Target, a small hydrophilic protein from an unclassified Streptomyces (possibly one domain of it): MTMGDEAAQQRKESEQRLLKAEHEVLGRENDLKDALRGDDPEAITRFRERLGEARRGLRNARGALER

Starting antibody Fv, with heavy (HC) and light (LC) variable domains: VH: EVQLQQSGAELVKPGASVKLSCKASGYTFTSHYMHWVKQRPGQGLEWIGLILPLYDDPYYNEKFKTRATLTVDKSSSTAYMQLSSLTSEDSAVYYCARPPLITTLRVFDVWGTGTTVTVSS VL: QIVLTQSPALMAASPGEKVTITCSVSSSVDTGTVHWYQQKSETSPKPWIYGTSNLASGVPIRFSGSGSGTSYSLTISSLEAEDAATYYCQQAELGLSTFGGGTKLEIK

Structure prediction before any mutation:
């Protein structure tokens, strides 16, 4: 395995982490949408917090890929 | 070259189901969302849903949620859409389409060849 | 539920004319989520303009896009025969994607 092979593998792993983080945001947005439709105050609060966590994770994963 | 090759035309009866395929090549299948879009003759485009092949985790337009099923076969890089309880309103061309790997923009940069479904008695 | 209304549904124009087609969105959306596709007869749609104003690869510079909030447009500064097609706007973000009804552009 060469230095180029290791860099390519590292980029693939970073892209997979980013994809996972993006998918997490999608799931939490759908959860919040469902909670709003159901007018469940505790679920709305919970999923708003989870969405914030997911968005922070996405920002982190994008930063790691761009470095 | 990135390609999405879709299965051939289908002629089916009302009340039946159809399962359409979309074979991906030229890119890492698991790393991109796959979307499905309906287009009736002389009408516009209608989004059906998406699936992320890495997790086999679909999301649907509410209009289609009870009749559409999105799946993938990672080993053959193929996405599937099954549509049940068909009526004449389901006669359309169905496209698979993918966005770029990492984007909140969700523009579909590659489209499949389309599959024509005709529902007739 | 977001509705996209394109106008006009059908139009014809002569080569050299300026053409503007519009996409009205039922609720204000982020400009980064609005895209345009070109579709010619019996072919798949092609990405044409993304994020309101960015031309997709290979799109002639006579095309431009603009808009904000609920009002978006695609403009062709000087129509050419090869521009005859149907143009679709799309609003897309994580979750749900929605298309406009299309504008069919014909050459006189």
């Amino acid at each position: 395995m060469t230095m180029g092979d290791e860099a390519a593998q590292q980029r693939k792993e970073s892209e997979q982490r980013l994809l996972k983080a993006e998918h997490e945001v999608l799931g939490r947005e759908n959860d919040l949408k469902d909670a709003l439709r159901g007018d469940d105050p505790e679920a709305i609060t919970r999923f708003r917090e989870r969405l914030g966590e997911a968005r922070r994770g996405l920002r982190n994963a994008r930063g790691a890929l761009e470095r | 070259e990135v390609q999405l090759q879709q299965s051939g035309a289908e002629l089916v009866k009302p009340g039946a189901s159809v399962k359409l395929s979309c074979k991906a090549s030229g890119y890492t299948f698991t790393s991109h969302y796959m979307h499905w879009v309906k287009q009736r003759p002389g009408q516009g485009l209608e989004w059906i849903g998406l699936i992320l092949p890495l997790y086999d985790d679909p999301y649907y337009n509410e209009k289609f949620k009870t009749r559409a099923t999105l799946t993938v076969d990672k080993s053959s890089s193929t996405a599937y859409m099954q549509l049940s309880s068909l009526t004449s309103e389901d006669s359309a061309v169905y496209y698979c389409a993918r966005p770029p790997l990492i984007t909140t923009l969700r523009v579909f940069d590659v489209w499949g060849t389309g599959t024509t479904v005709t529902v007739s008695s | 539920q977001i509705v996209l209304t394109q106008s006009p549904a059908l139009m014809a124009a002569s080569p050299g004319e300026k053409v503007t087609i519009t996409c009205s969105v039922s609720s204000s959306v982020d400009t980064g989520t609005v895209h345009w596709y070109q579709q010619k007869s019996e072919t798949s749609p092609k990405p044409w303009i993304y994020g309101t104003s960015n031309l997709a690869s290979g799109v002639p510079i006579r095309f431009s896009g603009s808009g904000s909030g609920t009002s978006y447009s695609l403009t062709i500064s000087s129509l050419e025969a090869e521009d005859a097609a149907t143009y679709y706007c799309q609003q897309a973000e994580l979750g749900l994607s929605t298309f406009g009804g299309g504008t069919k552009l014909e050459i006189k």

The site is a helical face running mainly from Glu15 to Arg37, where Leu18, Leu19, Val25 and Leu26 lie among polar residues such as Glu22, His23 and Asn30. Binder residues carry HC or LC, and residues without a prefix belong to the target. Numbering is sequential along each chain and follows no antibody scheme. All structures and changes in binding described here come from computation, and none has been observed in an experiment.

At the start, HC Tyr33 and the CDR-H2 loop gather around His23 and Leu26. CDR-H3 reaches Glu15 and Leu18, and LC Leu94 rests against Glu22 and Val25. Salt bridges join HC Arg106 to Glu22 and HC Glu62 to Arg37.

The first mutant is HC Leu52Tyr, in CDR-H2, where the leucine touches Leu19 and His23. Predicted binding is weaker than for the starting design, which remains the parent. The model cannot place the mutant reliably, so its contacts are unknown. A long aromatic side chain may fit poorly in the space that leucine occupies.

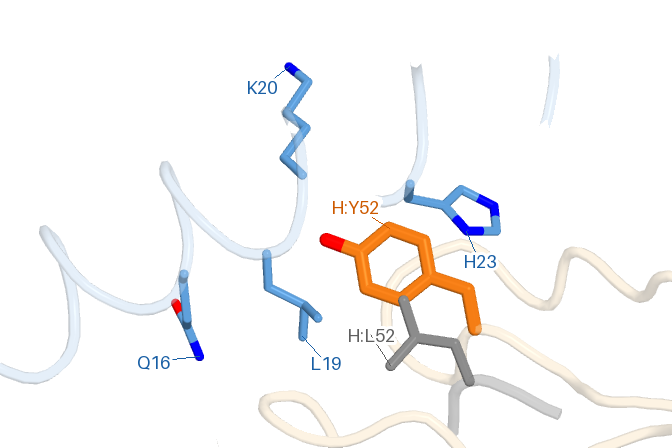
HC Leu52Tyr near Gln16, Leu19, Lys20 and His23, with the old side chain in gray, the new one in orange and target residues in blue. The close-ups each come from a single predicted structure, whose polar contacts are dashed; some don't hold up in repeat predictions, and the text doesn't count them.

HC Tyr59Leu/Ile102Tyr changes two loops. HC Tyr59 in CDR-H2 lies across His23, Leu26, Gly27 and Asn30, while HC Ile102 in CDR-H3 touches Leu18. The calculation disfavors the pair, and no dependable pose emerges. Leucine may cover the helix less well than the broad ring, or the new tyrosine may crowd Leu18, but the two effects cannot be separated.

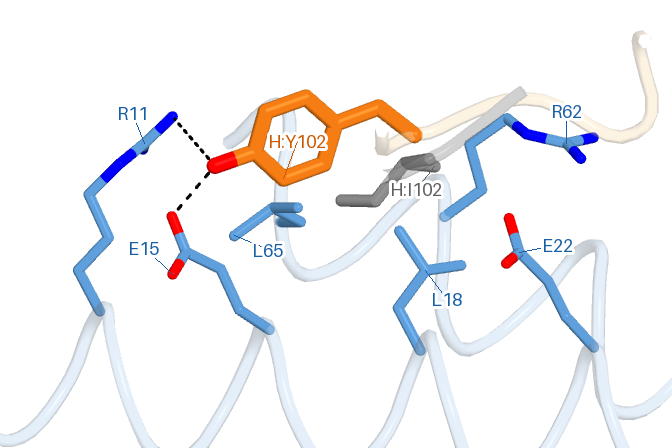
HC Ile102Tyr with Arg11, Glu15, Leu18, Glu22, Arg62 and Leu65 of the target.

Next is HC Ser31Asn/LC Ala92Leu. The serine, in CDR-H1, only grazes Leu19, and the alanine, in CDR-L3, has no lasting contact with the target. Predicted binding is essentially unchanged, and the parent stays. HC Asn31 now hydrogen-bonds to Gln16 and leans on Leu19, while LC Leu92 still finds no partner. An exposed hydrogen bond may do little more than replace one with water, which could be why the added contacts bring no net gain.

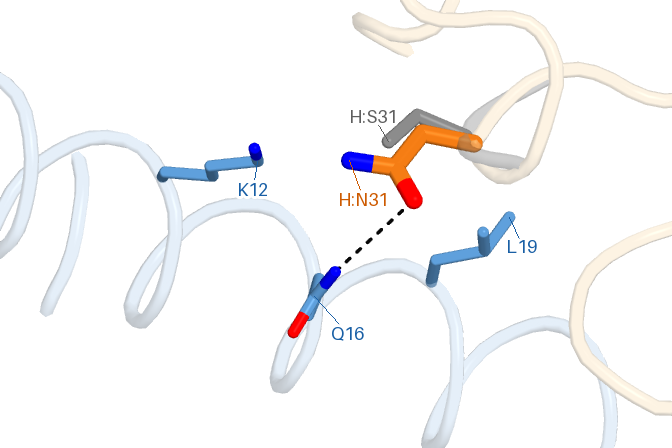
HC Ser31Asn beside Lys12, Gln16 and Leu19.

HC Asp57Tyr replaces a CDR-H2 aspartate that touches His23 and hydrogen-bonds to it. By the model, this mutant is more likely to bind, and it becomes the parent. The tyrosine lies against His23 and Leu26 and forms a hydrogen bond to Asn30. Its ring probably suits this partly nonpolar stretch better than a short, charged side chain, while still offering a polar tip.

The neighbors adjust too. HC Tyr33 trades a hydrogen bond to His23 for one to Glu22, and HC Tyr59 gains contact and a hydrogen bond with Glu29. HC Leu50 loses Leu26, and HC Leu52 eases away from His23. Some of the benefit may come from this rearrangement.

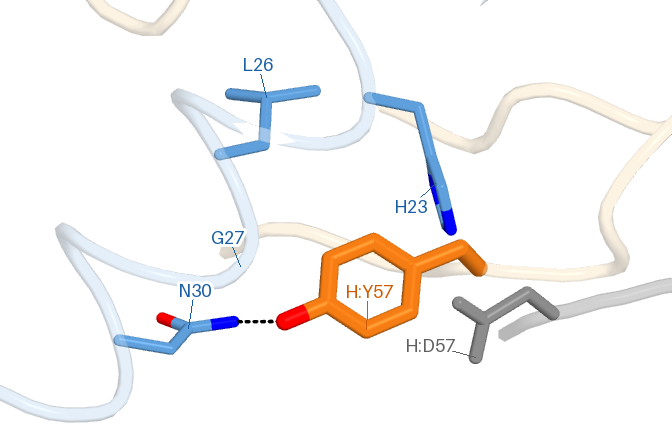
HC Asp57Tyr with His23, Leu26, Gly27 and Asn30.

HC Tyr55Asn/Tyr59Lys exchanges two CDR-H2 rings for polar side chains. In the parent, HC Tyr55 rests on Lys20 and His23, and HC Tyr59 covers Leu26, Glu29 and Asn30, with hydrogen bonds to Glu29 and Lys33. The mutant is far inferior by the score and has no trustworthy pose. Loss of aromatic surface along the helix is a likely cause. The lysine could in principle pair with Glu29, but it would also bring positive charge near Lys33.

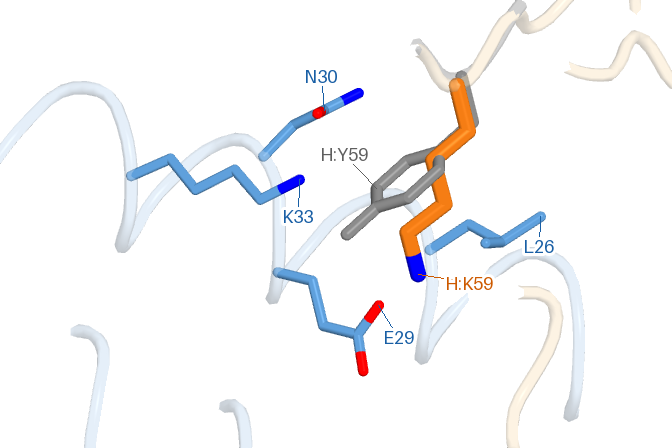
HC Tyr59Lys, laid onto the parent's pose, with Leu26, Glu29, Asn30 and Lys33.

In HC Tyr33Asn/Tyr55His, the first tyrosine, from CDR-H1, touches Glu22 and hydrogen-bonds to it, and the second contacts Lys20 and His23. Predicted binding is much weaker, and the model settles on no clear arrangement. Asparagine probably lacks the reach to stand in for tyrosine at Glu22, and histidine offers a smaller, more polar ring. This mutant and the previous one both remove HC Tyr55, though neither isolates its contribution.

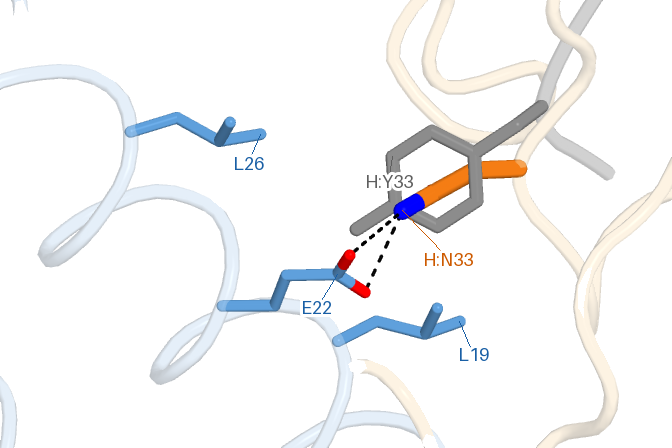
HC Tyr33Asn near Leu19, Glu22 and Leu26.

HC Thr103Leu/Arg106Lys alters CDR-H3. The threonine only brushes Leu18 and Glu22, while the arginine forms a salt bridge with Glu22 but sits close to the similarly charged Arg62. The calculation favors the mutant, and both mutations pass into the parent. HC Leu103 nestles against Leu18, Arg62, Leu65 and Glu66, and HC Lys106 keeps the salt bridge without the close approach to Arg62. Better nonpolar packing, less repulsion or both could account for the gain.

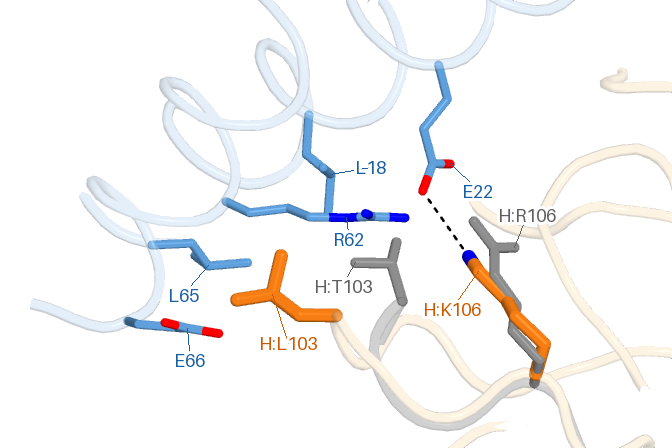
HC Thr103Leu/Arg106Lys among Leu18, Glu22, Arg62, Leu65 and Glu66.

HC Tyr57Leu/LC Leu94Tyr removes a ring from one chain and adds one to the other. HC Tyr57 contacts His23, Leu26 and Gly27 and hydrogen-bonds to Asn30, while LC Leu94 in CDR-L3 sits against Glu22, Val25 and Leu26. The model finds this mutant far less likely to bind and cannot position it with confidence. A leucine side chain cannot supply the bond to Asn30, and tyrosine may be too bulky beside Val25 and Leu26. Either change could dominate.

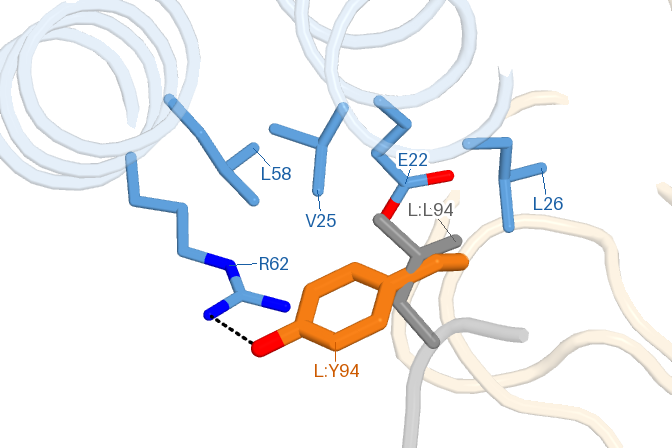
LC Leu94Tyr with Glu22, Val25, Leu26, Leu58 and Arg62.

HC Tyr55Trp enlarges the ring that lies on Lys20 and His23. It is inferior to the parent by the score. Tryptophan keeps both contacts and adds Leu19, while HC Leu103 loses touch with Leu65. The larger ring may shift how the binder sits, although the contacts give no clear cause.

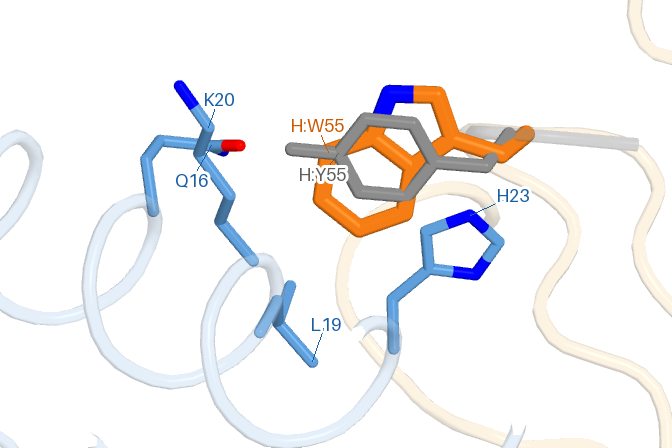
HC Tyr55Trp beside Gln16, Leu19, Lys20 and His23.

LC Leu96Ser changes a CDR-L3 residue that makes no persistent contact with the target. Predicted binding is stronger, and the mutant becomes the parent. The serine does not engage the target either, so direct contacts do not explain the result, and an effect on loop shape or chain pairing is only a possibility. HC Leu103 loses Leu65 here as well, which suggests that this contact is dispensable and is a poor explanation for the tryptophan result.

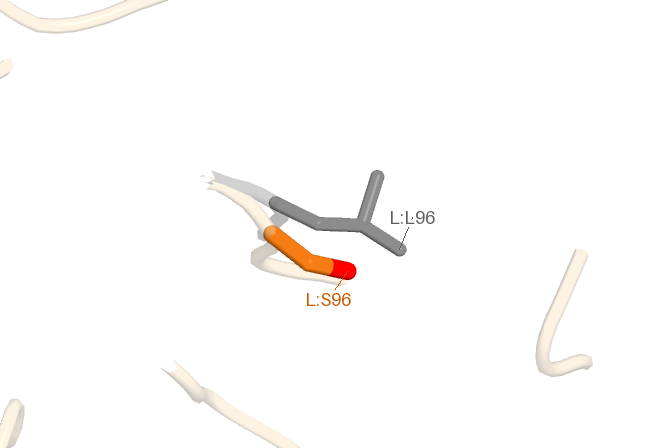
LC Leu96Ser, with no target residue near enough to be drawn.

HC Leu52Phe/Tyr55Trp adds bulk at two CDR-H2 positions. The leucine now only skims Leu19 and His23, and the tyrosine still lies on Lys20 and His23. This pair is disfavored by the calculation. Both new rings contact Leu19, with the tryptophan also retaining Lys20 and His23, but HC Leu101 loses its own contact with Leu19. The rings may displace existing packing. Since the tryptophan was already unfavorable alone, the role of the phenylalanine is uncertain.

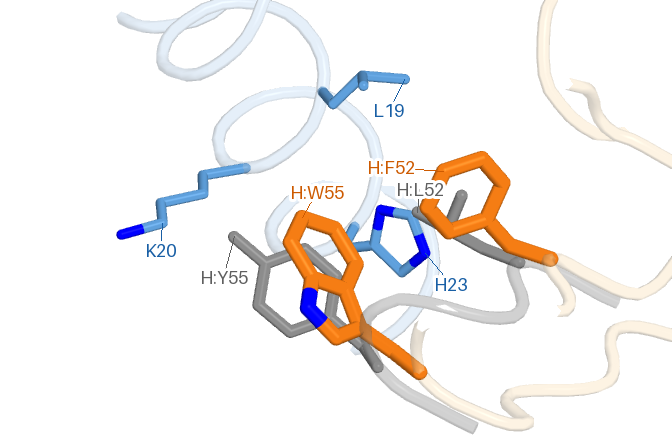
HC Leu52Phe/Tyr55Trp with Leu19, Lys20 and His23.

HC Leu52Phe/Pro58Ala replaces two CDR-H2 residues with only glancing contacts, the leucine to Leu19 and His23 and the proline to Asn30. Predicted binding is far weaker than the parent's. HC Phe52 presses against Leu19, and HC Ala58 still just reaches Asn30, so the contacts do not account for so large a drop. Proline restricts the backbone, and removing it while adding bulk nearby may unsettle the loop that presents the tyrosines.

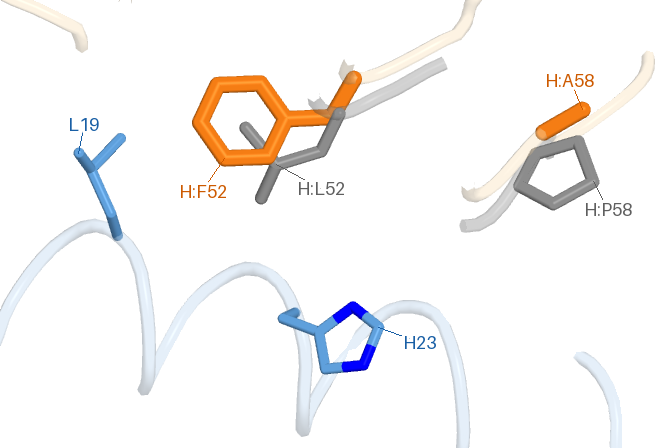
HC Leu52Phe/Pro58Ala with Leu19 and His23.

HC Tyr55Trp/Pro58Ala combines changes to the tyrosine on Lys20 and His23 and the proline at the edge of Asn30. By the model, the mutant is less likely to bind, and the parent is kept. The tryptophan again adds Leu19, and the alanine has no stable contact. The result resembles that of the tryptophan alone, so losing the proline does not always bring a large penalty. Its cost may depend on the rest of the loop.

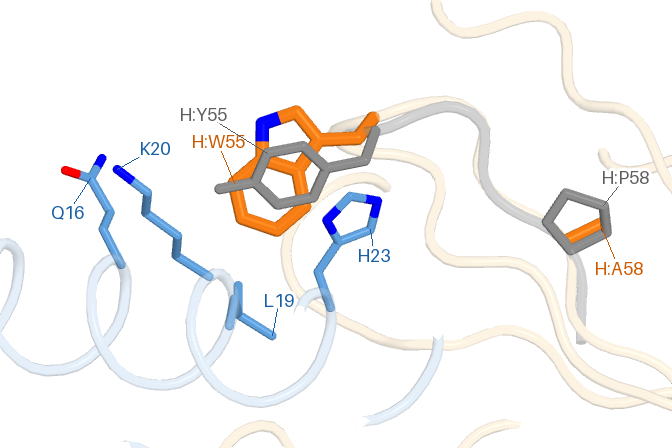
HC Tyr55Trp/Pro58Ala with Gln16, Leu19, Lys20 and His23.

HC His32Asn/Pro100Thr changes one residue in CDR-H1 and one in CDR-H3, neither in regular contact with the target. The mutant is superior by the score, and both mutations are carried forward. The new side chains also stay off the target, but neighboring HC Tyr33 gains contact with Leu19. A small adjustment of the loops may seat that ring better, though neither mutation can be credited alone.

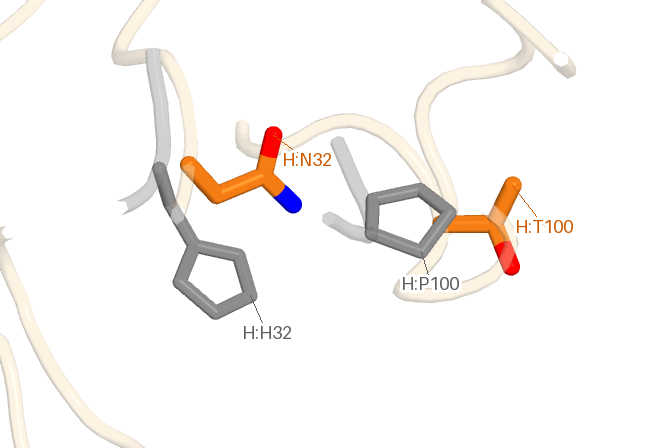
HC His32Asn/Pro100Thr, with no target residue close enough to show.

HC Asn32His/Tyr57Asp returns two positions to their starting residues. The asparagine has no steady partner on the target, whereas the tyrosine touches His23 and Leu26 and hydrogen-bonds to Asn30. The calculation disfavors the reversal. HC Asp57 touches only His23, and renewed contact between HC Leu52 and Leu19 apparently does not compensate. Losing the tyrosine is the likeliest cause, given its earlier benefit as a single mutation, although the histidine may contribute.

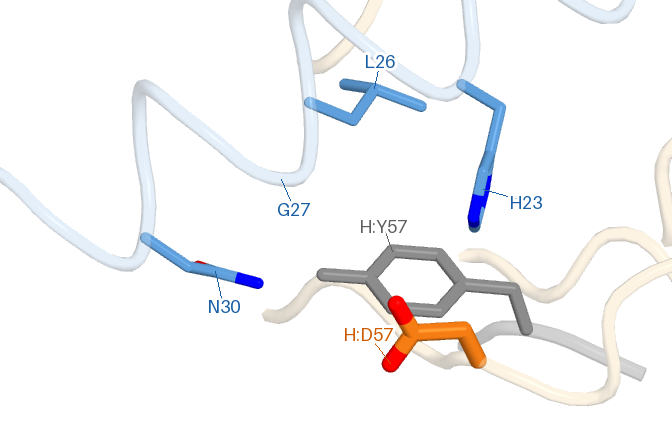
HC Tyr57Asp with His23, Leu26, Gly27 and Asn30.

The best design overall carries HC His32Asn/Asp57Tyr/Pro100Thr/Thr103Leu/Arg106Lys and LC Leu96Ser. Its predicted binding is far stronger than that of the starting design, and its interface is modelled with confidence.

Final sequences: VH: EVQLQQSGAELVKPGASVKLSCKASGYTFTSNYMHWVKQRPGQGLEWIGLILPLYDYPYYNEKFKTRATLTVDKSSSTAYMQLSSLTSEDSAVYYCARPTLILTLKVFDVWGTGTTVTVSS VL: QIVLTQSPALMAASPGEKVTITCSVSSSVDTGTVHWYQQKSETSPKPWIYGTSNLASGVPIRFSGSGSGTSYSLTISSLEAEDAATYYCQQAELGSSTFGGGTKLEIK

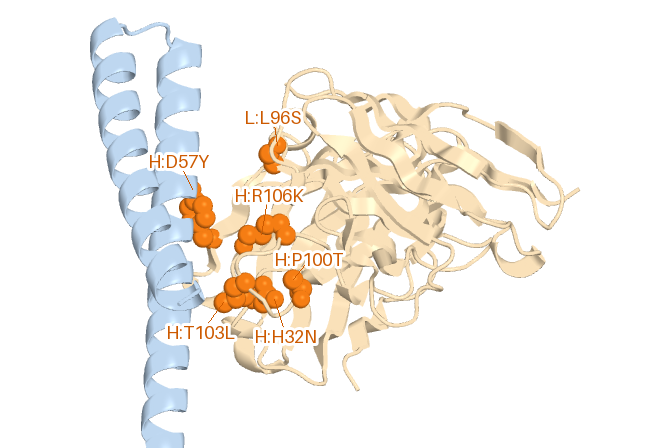
The whole final complex, with the target in pale blue, the binder in pale orange and side chains that differ from the start as orange spheres.

Against this target, the predictions favor a row of tyrosines along the helix, combining flat packing surfaces with hydrogen bonds. HC Tyr33 covers Leu19 and bonds to Glu22, HC Tyr55 lies on Lys20 and His23, HC Tyr57 spans His23 and Leu26 and bonds to Asn30, and HC Tyr59 covers Leu26 and bonds to Glu29 and Lys33. Single mutations support tyrosine over aspartate at HC 57 and over tryptophan at HC 55, while the evidence for the other two comes from paired changes.

Beside this row, the favored design uses leucines, with HC Leu103 at Glu15 and Leu18 and LC Leu94 at Glu22, Val25 and Leu26. It also matches charges: HC Lys106 pairs with Glu22 while staying clear of Arg62, and framework HC Glu62 pairs with Lys33 and Arg37. HC Lys65 remains near Arg37, a possible repulsion that is untested. Positions off the contact surface matter too, with the model preferring serine at LC 96 and the combination of HC Asn32 and HC Thr100.

The predictions argue against larger rings at HC 52 or HC 55, even when they add contact with Leu19. They also disfavor every mutant that trades an interface tyrosine for a smaller or nonaromatic residue, including those that add a tyrosine at HC 102 or LC 94 in exchange. HC Pro58 is best kept, since neither mutant lacking it is favored.